The target was the DUF1327 domain-containing protein from Morganellaceae.

Target sequence: MELKLGTVIINPEDEQISISVDVYKGDEYSVDFVLANIVYQTNLNSSKPLAEYFDEAKDHARKTIKLLNQ

Starting minibinder sequence: QITTDLTLNVKAKNGKIIIIDVKIIQKPLDDGDLNISSLTITFSEDPEDPDEQKLIMKKILSKFPKKVKEKIKKILKSLFFVKKKQ

Co-folded model of the target and the binder:
Amino acid sequence: MELKLGTVIINPEDEQISISVDVYKGDEYSVDFVLANIVYQTNLNSSKPLAEYFDEAKDHARKTIKLLNQ
Amino acid sequence: QITTDLTLNVKAKNGKIIIIDVKIIQKPLDDGDLNISSLTITFSEDPEDPDEQKLIMKKILSKFPKKVKEKIKKILKSLFFVKKKQ
């Protein structure tokens, strides 16, 4: 299972950032093997770097998949 | 509202081309000034390298007039420049 970032949406007026994560079967990244697209939305913090949002979004995707498999 | 769409190409360190789609939506404020209501960025590859992140920001900023550029810089500066104390 591999995770890839898709789209980052920043809404400064609402102080929100949304990050989509595509979940792939195995190590293939073609659209034909996308199992899920999982969106992580959190508060926009002007001091927080993008790398931290990416880590949080991937962690959120992993936790979401684990919950759905229960 | 004003919609601006950009497509940028950035060559990654691994030699691959990162395709970046940027959409900016600006809405007028009550005083007639424009504010950025939405900034959407789509990546064909994850830009985890700080040098790649800086190049992306530079290319995005170069497409806008100074007034809009300063607003985008405030939004993007902390997002693309990872200056964590090691």
């Amino acid at each position: 299972m591999e995770l890839k970032l898709g789209t980052v949406i920043i809404n400064p007026e609402d102080e929100q950032i949304s990050i989509s994560v595509d979940v792939y079967k195995g190590d293939e990244y073609s659209v034909d093997f996308v199992l899920a697209n999982i969106v992580y939305q959190t508060n926009l913090n002007s001091s927080k770097p993008l790398a931290e949002y990416f880590d949080e979004a991937k962690d959120h995707a992993r936790k979401t998949i684990k919950l759905l498999n229960q | 509202q004003i919609t601006t769409d950009l497509t940028l190409n950035v060559k990654a360190k691994n030699g691959k081309i990162i395709i970046i789609d940027v959409k900016i939506i600006q809405k007028p404020l009550d005083d007639g000034d424009l504010n950025i209501s939405s900034l959407t960025i789509t990546f064909s590859e994850d830009p985890e390298d700080p040098d790649e992140q800086k190049l992306i920001m530079k290319k995005i900023l170069s497409k806008f007039p100074k007034k809009v550029k300063e607003k985008i810089k405030k939004i993007l500066k902390s997002l693309f420049f990872v200056k964590k104390k090691q």

All structures and binding effects described here were computed, and none was measured in an experiment.

The first mutant, N35M with F43T, was predicted to weaken binding greatly relative to the starting design. Both positions lay in the binder's third strand, where Asn35 grazed target Glu13 and Phe43 formed a backbone hydrogen bond with target Gly6. No reliable complex was obtained, so the loss could not be traced to either mutation.

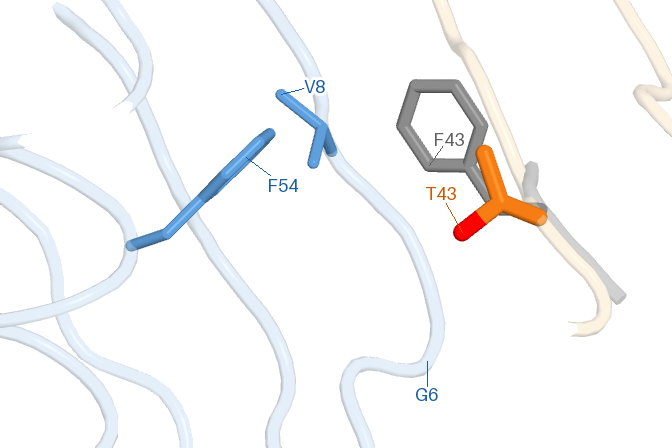
F43T near target Gly6, Val8 and Phe54, with the old side chain in gray, the new one in orange and target residues in blue. The close-ups each come from a single predicted structure, whose polar contacts are dashed; the discussion ignores those that don't recur across predictions.

Combining I36M, P47F, S78T and L79R was predicted to weaken binding sharply. In the binder's second helix, Leu79 had packed against target Leu50 and Tyr53, while Ser78 hydrogen-bonded to the backbone of target Ser46. Binder Pro47 had rested on target Phe54. A charged arginine plausibly suited the nonpolar site at 79 poorly, but the mutant could not be placed with confidence.

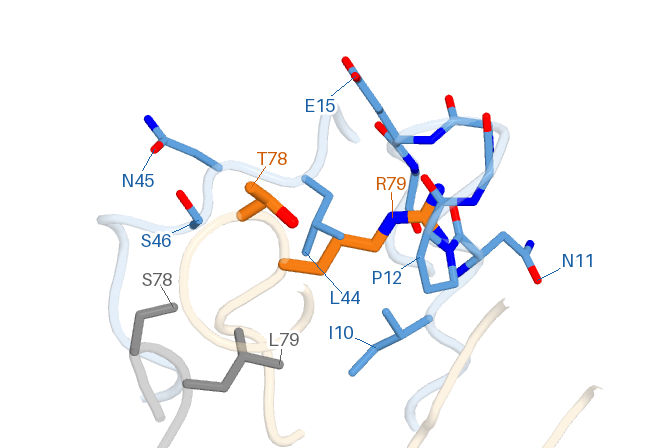
L79R and S78T laid onto the earlier pose, with target residues including Ile10, Pro12 and Ser46.

For S37G, L39R, I41M and L79Q, the prediction was much weaker binding. Binder Leu39 and Ile41 had paired through their backbones with target Ile10 and Val8, as neighboring strands do in a β-sheet. Polar replacements for both leucines may have spoiled hydrophobic packing, although no dependable pose emerged to show it.

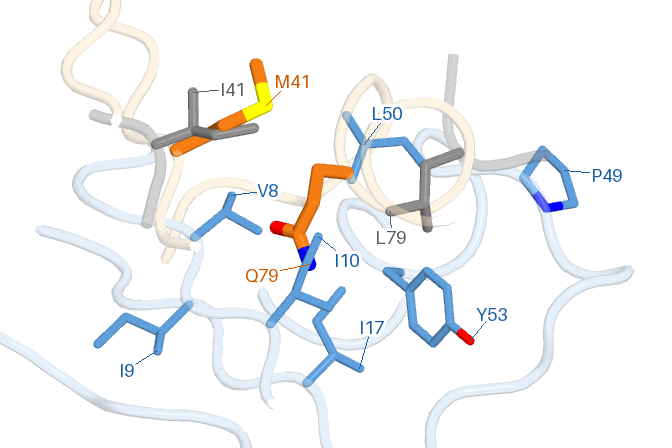
L79Q and I41M laid onto the earlier pose, near target Val8, Ile10, Leu50 and Tyr53.

S37Q, L39G, S44T and E48A together were predicted to weaken binding severely. Binder Ser37 had packed on target Glu13, and Leu39 on target Ile10. Glycine offers no side chain for packing and tends to destabilize strands, making L39G a possible cause, but the complex was too uncertain to interpret.

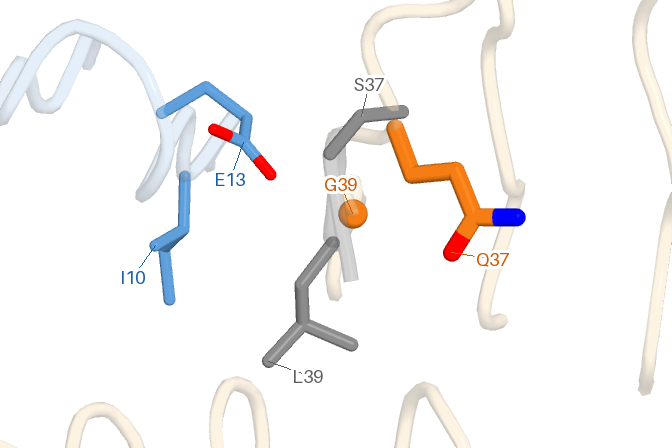
L39G and S37Q with target Ile10 and Glu13.

The mutant carrying L39Y, D46G, I75R and K84R left predicted binding essentially unchanged. The pose shifted, with binder Tyr39 lying on target Pro12 instead of Ile10. Binder Gly46 made a backbone hydrogen bond with target Gly6, replacing the aspartate's contacts with target Leu5 and Lys58. Neither new arginine held a lasting contact, and binder Ile41 lost its pairing with target Val8. The starting design remained the running best.

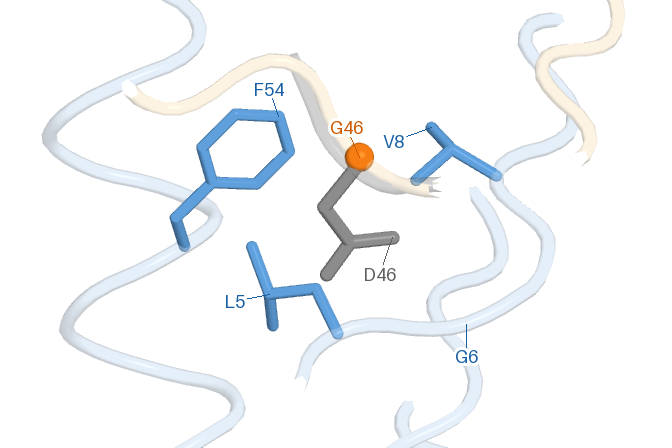
D46G with target Leu5, Gly6, Val8 and Phe54, the old binder laid onto the new pose.

I41L with Q53Y was predicted to strengthen binding. Binder Leu41 preserved the backbone bond to target Val8. In the binder's first helix, Gln53 had made no steady contact, whereas Tyr53 packed on target Leu50 and Phe54. Binder Phe43 also reached target Leu50, while losing its bond to target Gly6. Better coverage of this hydrophobic patch was a likely explanation, although the mutations were not tested separately. Both were carried into the new running best.

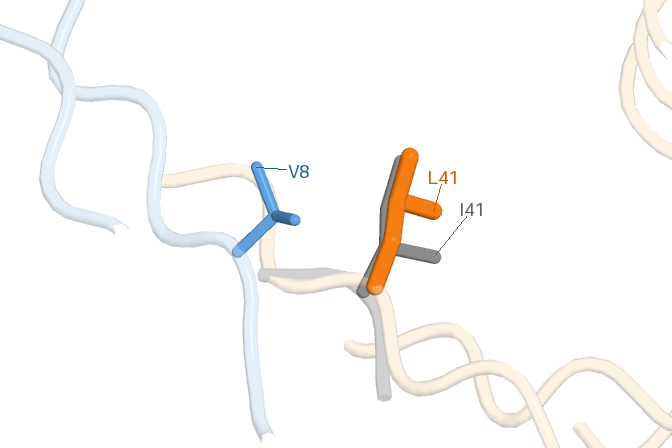
I41L with target Val8.

Pairing S38T with Y53A was predicted to weaken binding. Thr38, in the binder's third strand, gained a hydrogen bond to target Asn11, but binder Ala53 no longer reached target Leu50 or Phe54. Binder Phe43 moved from target Leu50 to Val8. The result was consistent with a useful role for the aromatic ring at 53, without isolating it.

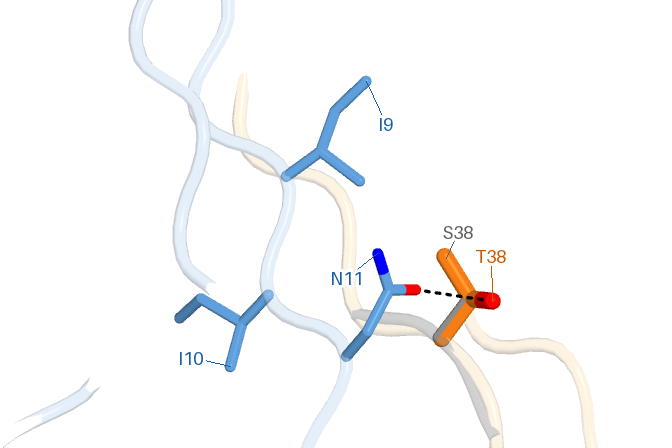
S38T with target Ile9, Ile10 and Asn11.

I36W and L79W were predicted to weaken binding substantially. Binder Trp36 packed on target Ile10 and Pro12, and Trp79 extended the leucine's reach to target Ile17 and Pro49. However, the backbone bond from 79 to target Leu50 gave way to a bond with the backbone of target Lys48, and binder Phe43 left target Leu50. The bulky rings may have disturbed the fit despite touching more of the target.

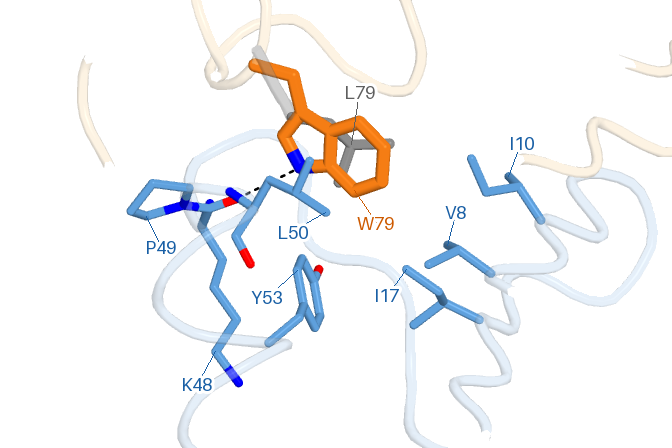
L79W with target residues including Ile10, Ile17, Pro49, Leu50 and Tyr53.

K83F had no appreciable effect on predicted binding. Neither lysine nor phenylalanine at this position in the binder's C-terminal loop held a steady contact with the target, and the mutation was not kept.

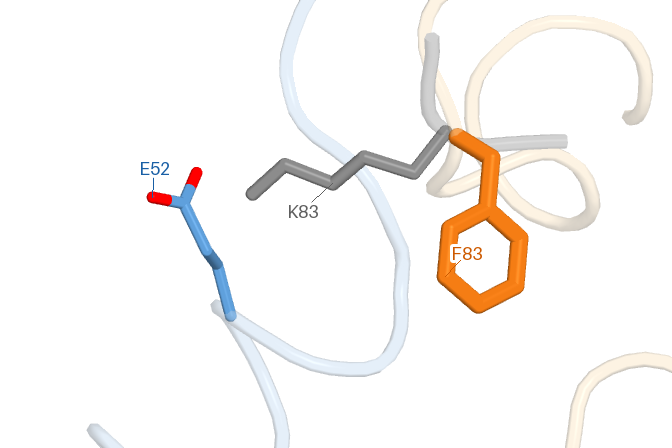
K83F with target Glu52.

On its own, I75R was predicted to strengthen binding. Ile75, in the binder's second helix, had packed on target Ile10 and Pro12, whereas the arginine only brushed Pro12. Elsewhere, binder Phe43 gained packing on target Leu5 and binder Tyr53 on target Ala51, while hydrogen bonds to target Thr7, Asn11 and Glu13 were lost. The arginine's own contacts did not explain the gain, which may have reflected a resettling of the interface. This mutant became the running best.

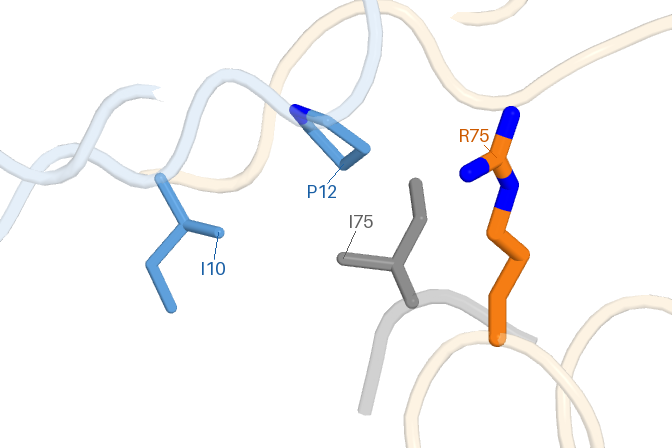
I75R with target Ile10 and Pro12.

Together, Q1G, K54I, S78P and V82H were predicted to strengthen binding. Binder positions 1 and 54 had no steady target contact before or after. Pro78 gave up the serine's hydrogen bond to the backbone of target Ser46. In the binder's C-terminal loop, His82 packed on target Pro49 and Ala51, which the smaller valine had only skimmed. That packing offered a plausible explanation, but no mutation could be credited individually. All four entered the running best.

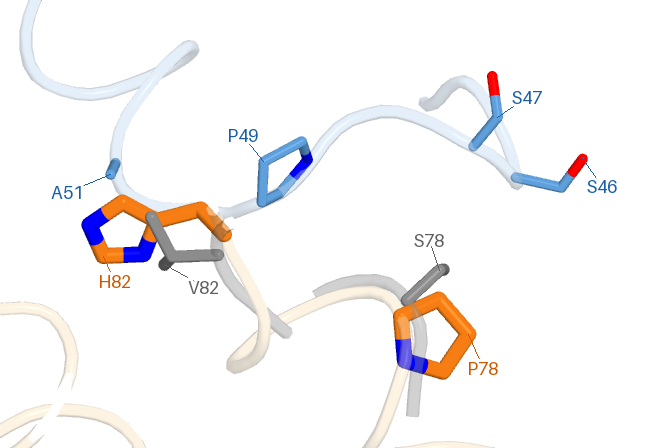
S78P and V82H with target Ser46, Ser47, Pro49 and Ala51.

The conservative mutation D46E was predicted to weaken binding. From the loop after the binder's third strand, Asp46 had packed on target Lys4 and Leu5, hydrogen-bonded to the Leu5 backbone and formed a salt bridge with target Lys58. Glutamate kept only the salt bridge among these, lay against target Phe54 and approached the like charge of target Asp55. Its extra methylene probably carried the carboxylate too far for the original fit.

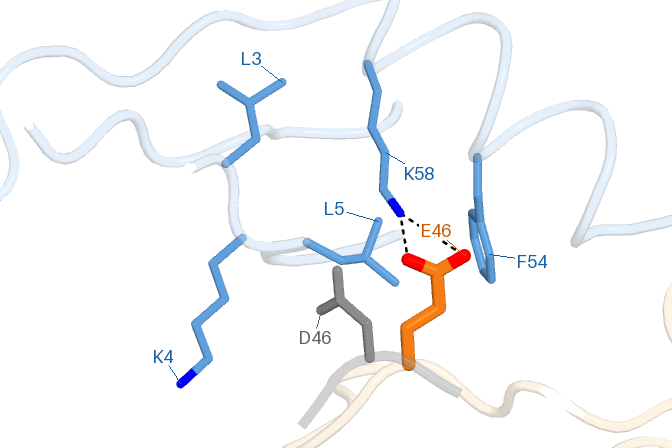
D46E with target Lys4, Leu5, Phe54 and Lys58.

A large drop in binding strength was predicted for S37V with F80L. Binder Val37 only grazed target Glu13, against which the serine had packed. At position 80 in the binder's second helix, leucine lost the phenylalanine's contact with target Leu50, and binder His82 came away from target Pro49 and Ala51. The smaller side chain may have loosened this region, though S37V could also have contributed.

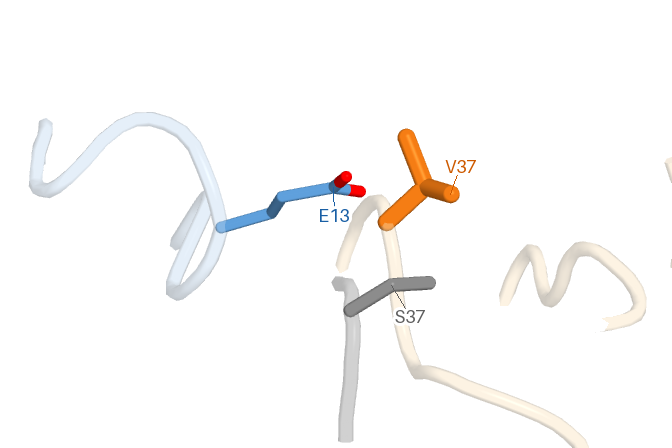
S37V with target Glu13.

K27T with L79D was predicted to weaken binding markedly. Threonine removed the salt bridge between Lys27, in the binder's second strand, and target Glu13. Binder Asp79 lost both packing and backbone bonding with target Leu50, touching target Ser47 instead. Losing a charge pair and bringing a carboxylate to a nonpolar surface could each have been costly.

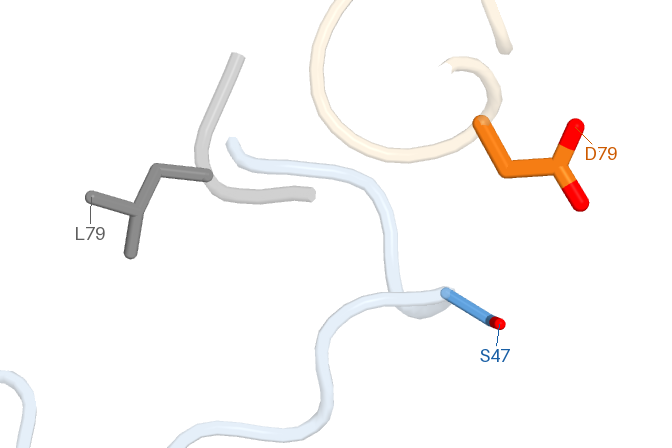
L79D with target Ser47, the old binder laid onto the new pose.

Predicted binding stayed about the same with P65S. This binder loop position made no steady target contact as either residue, and the running best kept its proline.

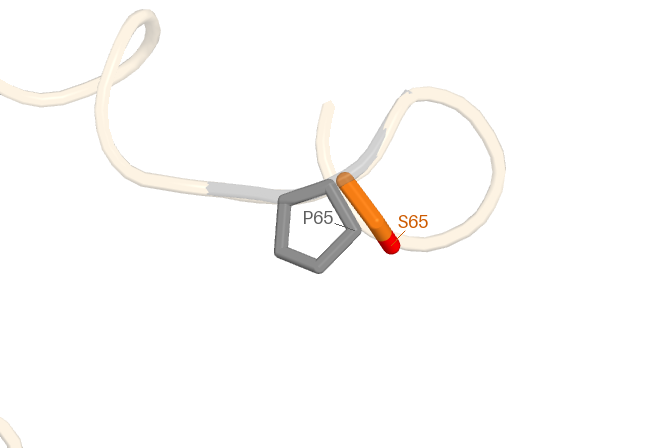
P65S, with no target residue close enough to be drawn.

F80E alone was predicted to weaken binding greatly. Glutamate lost the phenylalanine's packing on target Leu50. The backbone bond from binder Leu79 to that residue also disappeared, as did the contact of binder His82 with target Ala51. As with leucine at 80, the neighboring contacts suffered, suggesting that the aromatic ring helped seat this end of the binder.

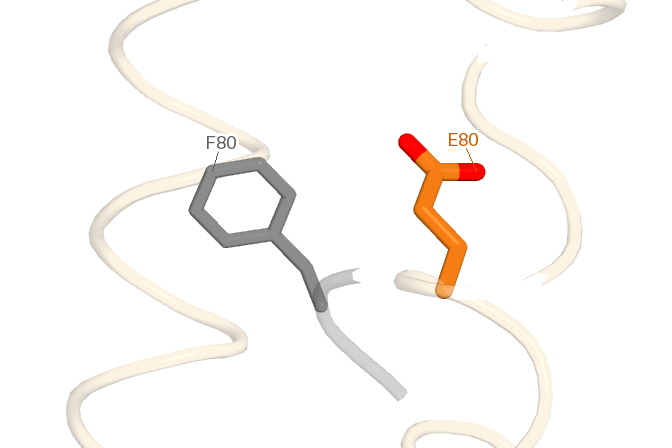
F80E with the old binder laid onto the new pose and no target residue close enough to be drawn.

S37G, L41F, E45K and D46F were jointly predicted to weaken binding severely. Phenylalanine could not reproduce the polar contacts of binder Asp46 with target Leu5 and Lys58, and binder Lys45 introduced a positive charge where glutamate had grazed target Lys4. Either might have mattered, but no credible pose was available for comparison.

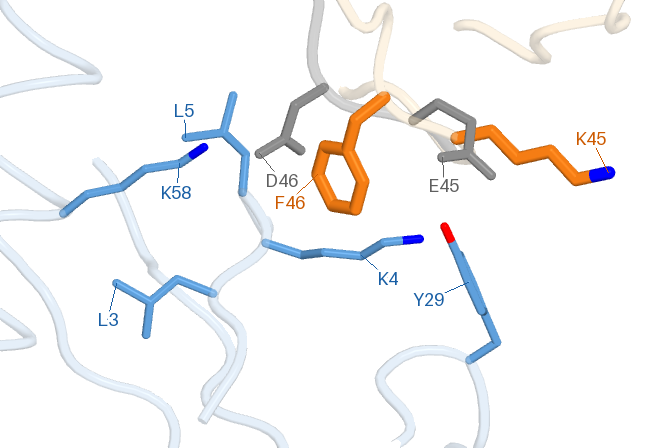
D46F and E45K laid onto the earlier pose, near target Lys4, Leu5 and Lys58.

With I36S, L41V, E45Y and D46N, binding was predicted to be far weaker. The mutations shrank binder Ile36, near target Pro12, and Leu41, opposite target Val8. They also removed both negative charges at binder positions 45 and 46, near target Lys4 and Lys58. The complex could not be modelled reliably, leaving the cause unresolved.

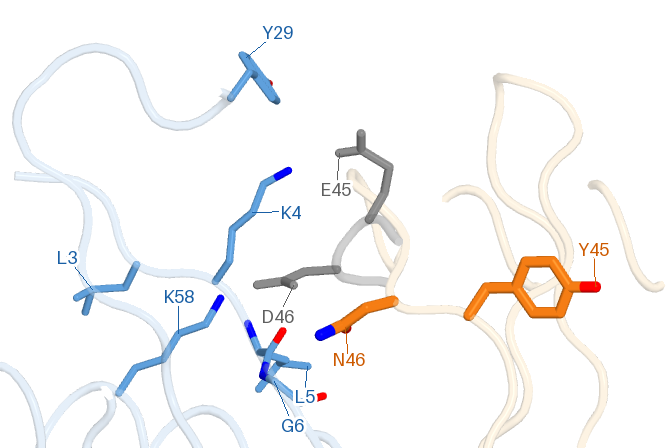
D46N and E45Y laid onto the earlier pose, near target Lys4, Leu5, Gly6 and Lys58.

The best design overall carried Q1G, I41L, Q53Y, K54I, I75R, S78P and V82H. Its interface was modelled with confidence, and it was predicted to bind far more strongly than the starting design.

Final sequence: GITTDLTLNVKAKNGKIIIIDVKIIQKPLDDGDLNISSLTLTFSEDPEDPDEYILIMKKILSKFPKKVKEKIKKRLKPLFFHKKKQ

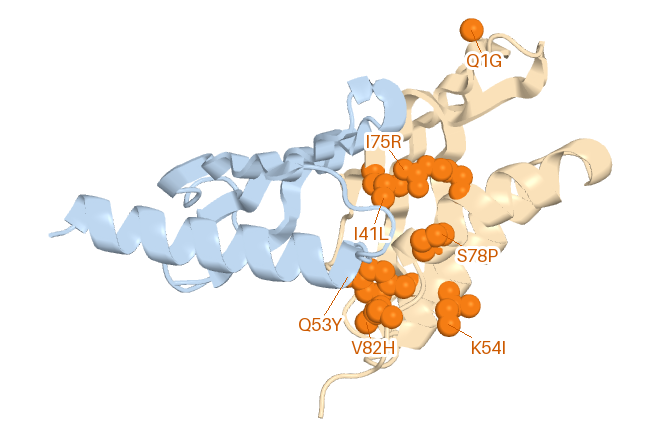
The whole final complex, with the target in pale blue, the binder in pale orange and side chains that differ from the start as orange spheres.

The predictions favored a binder that paired a strand with the target's and covered the adjacent hydrophobic surface. Binder Leu39 and Leu41 supplied the backbone pairing with target Ile10 and Val8. Aromatic side chains at binder positions 43 and 53 covered target Leu5, Ala51 and Phe54, while Leu79 and Phe80 held target Leu50. Binder His82 lay on target Pro49 and Ala51, and arginine was preferred to isoleucine at binder position 75, beside target Pro12.

Polar contacts completed the predicted interface. The short acidic side chain of binder Asp46 suited target Leu5 and Lys58 better than glutamate, although glycine was tolerated in a mutant with a shifted pose. Binder Ser37 and Ser38 met target Glu13 and Asn11, and binder Lys27 and Lys85 formed salt bridges with target Glu13 and Asp55.

The predictions argued most directly against glutamate at binder positions 46 and 80. Mutants with a charged, polar or oversized residue at 79, leucine at 80 or alanine at 53 also fared worse, always alongside other mutations. Additional contacts alone did not ensure stronger predicted binding, and the substitutions at the noncontacting loop positions 65 and 83 offered no advantage.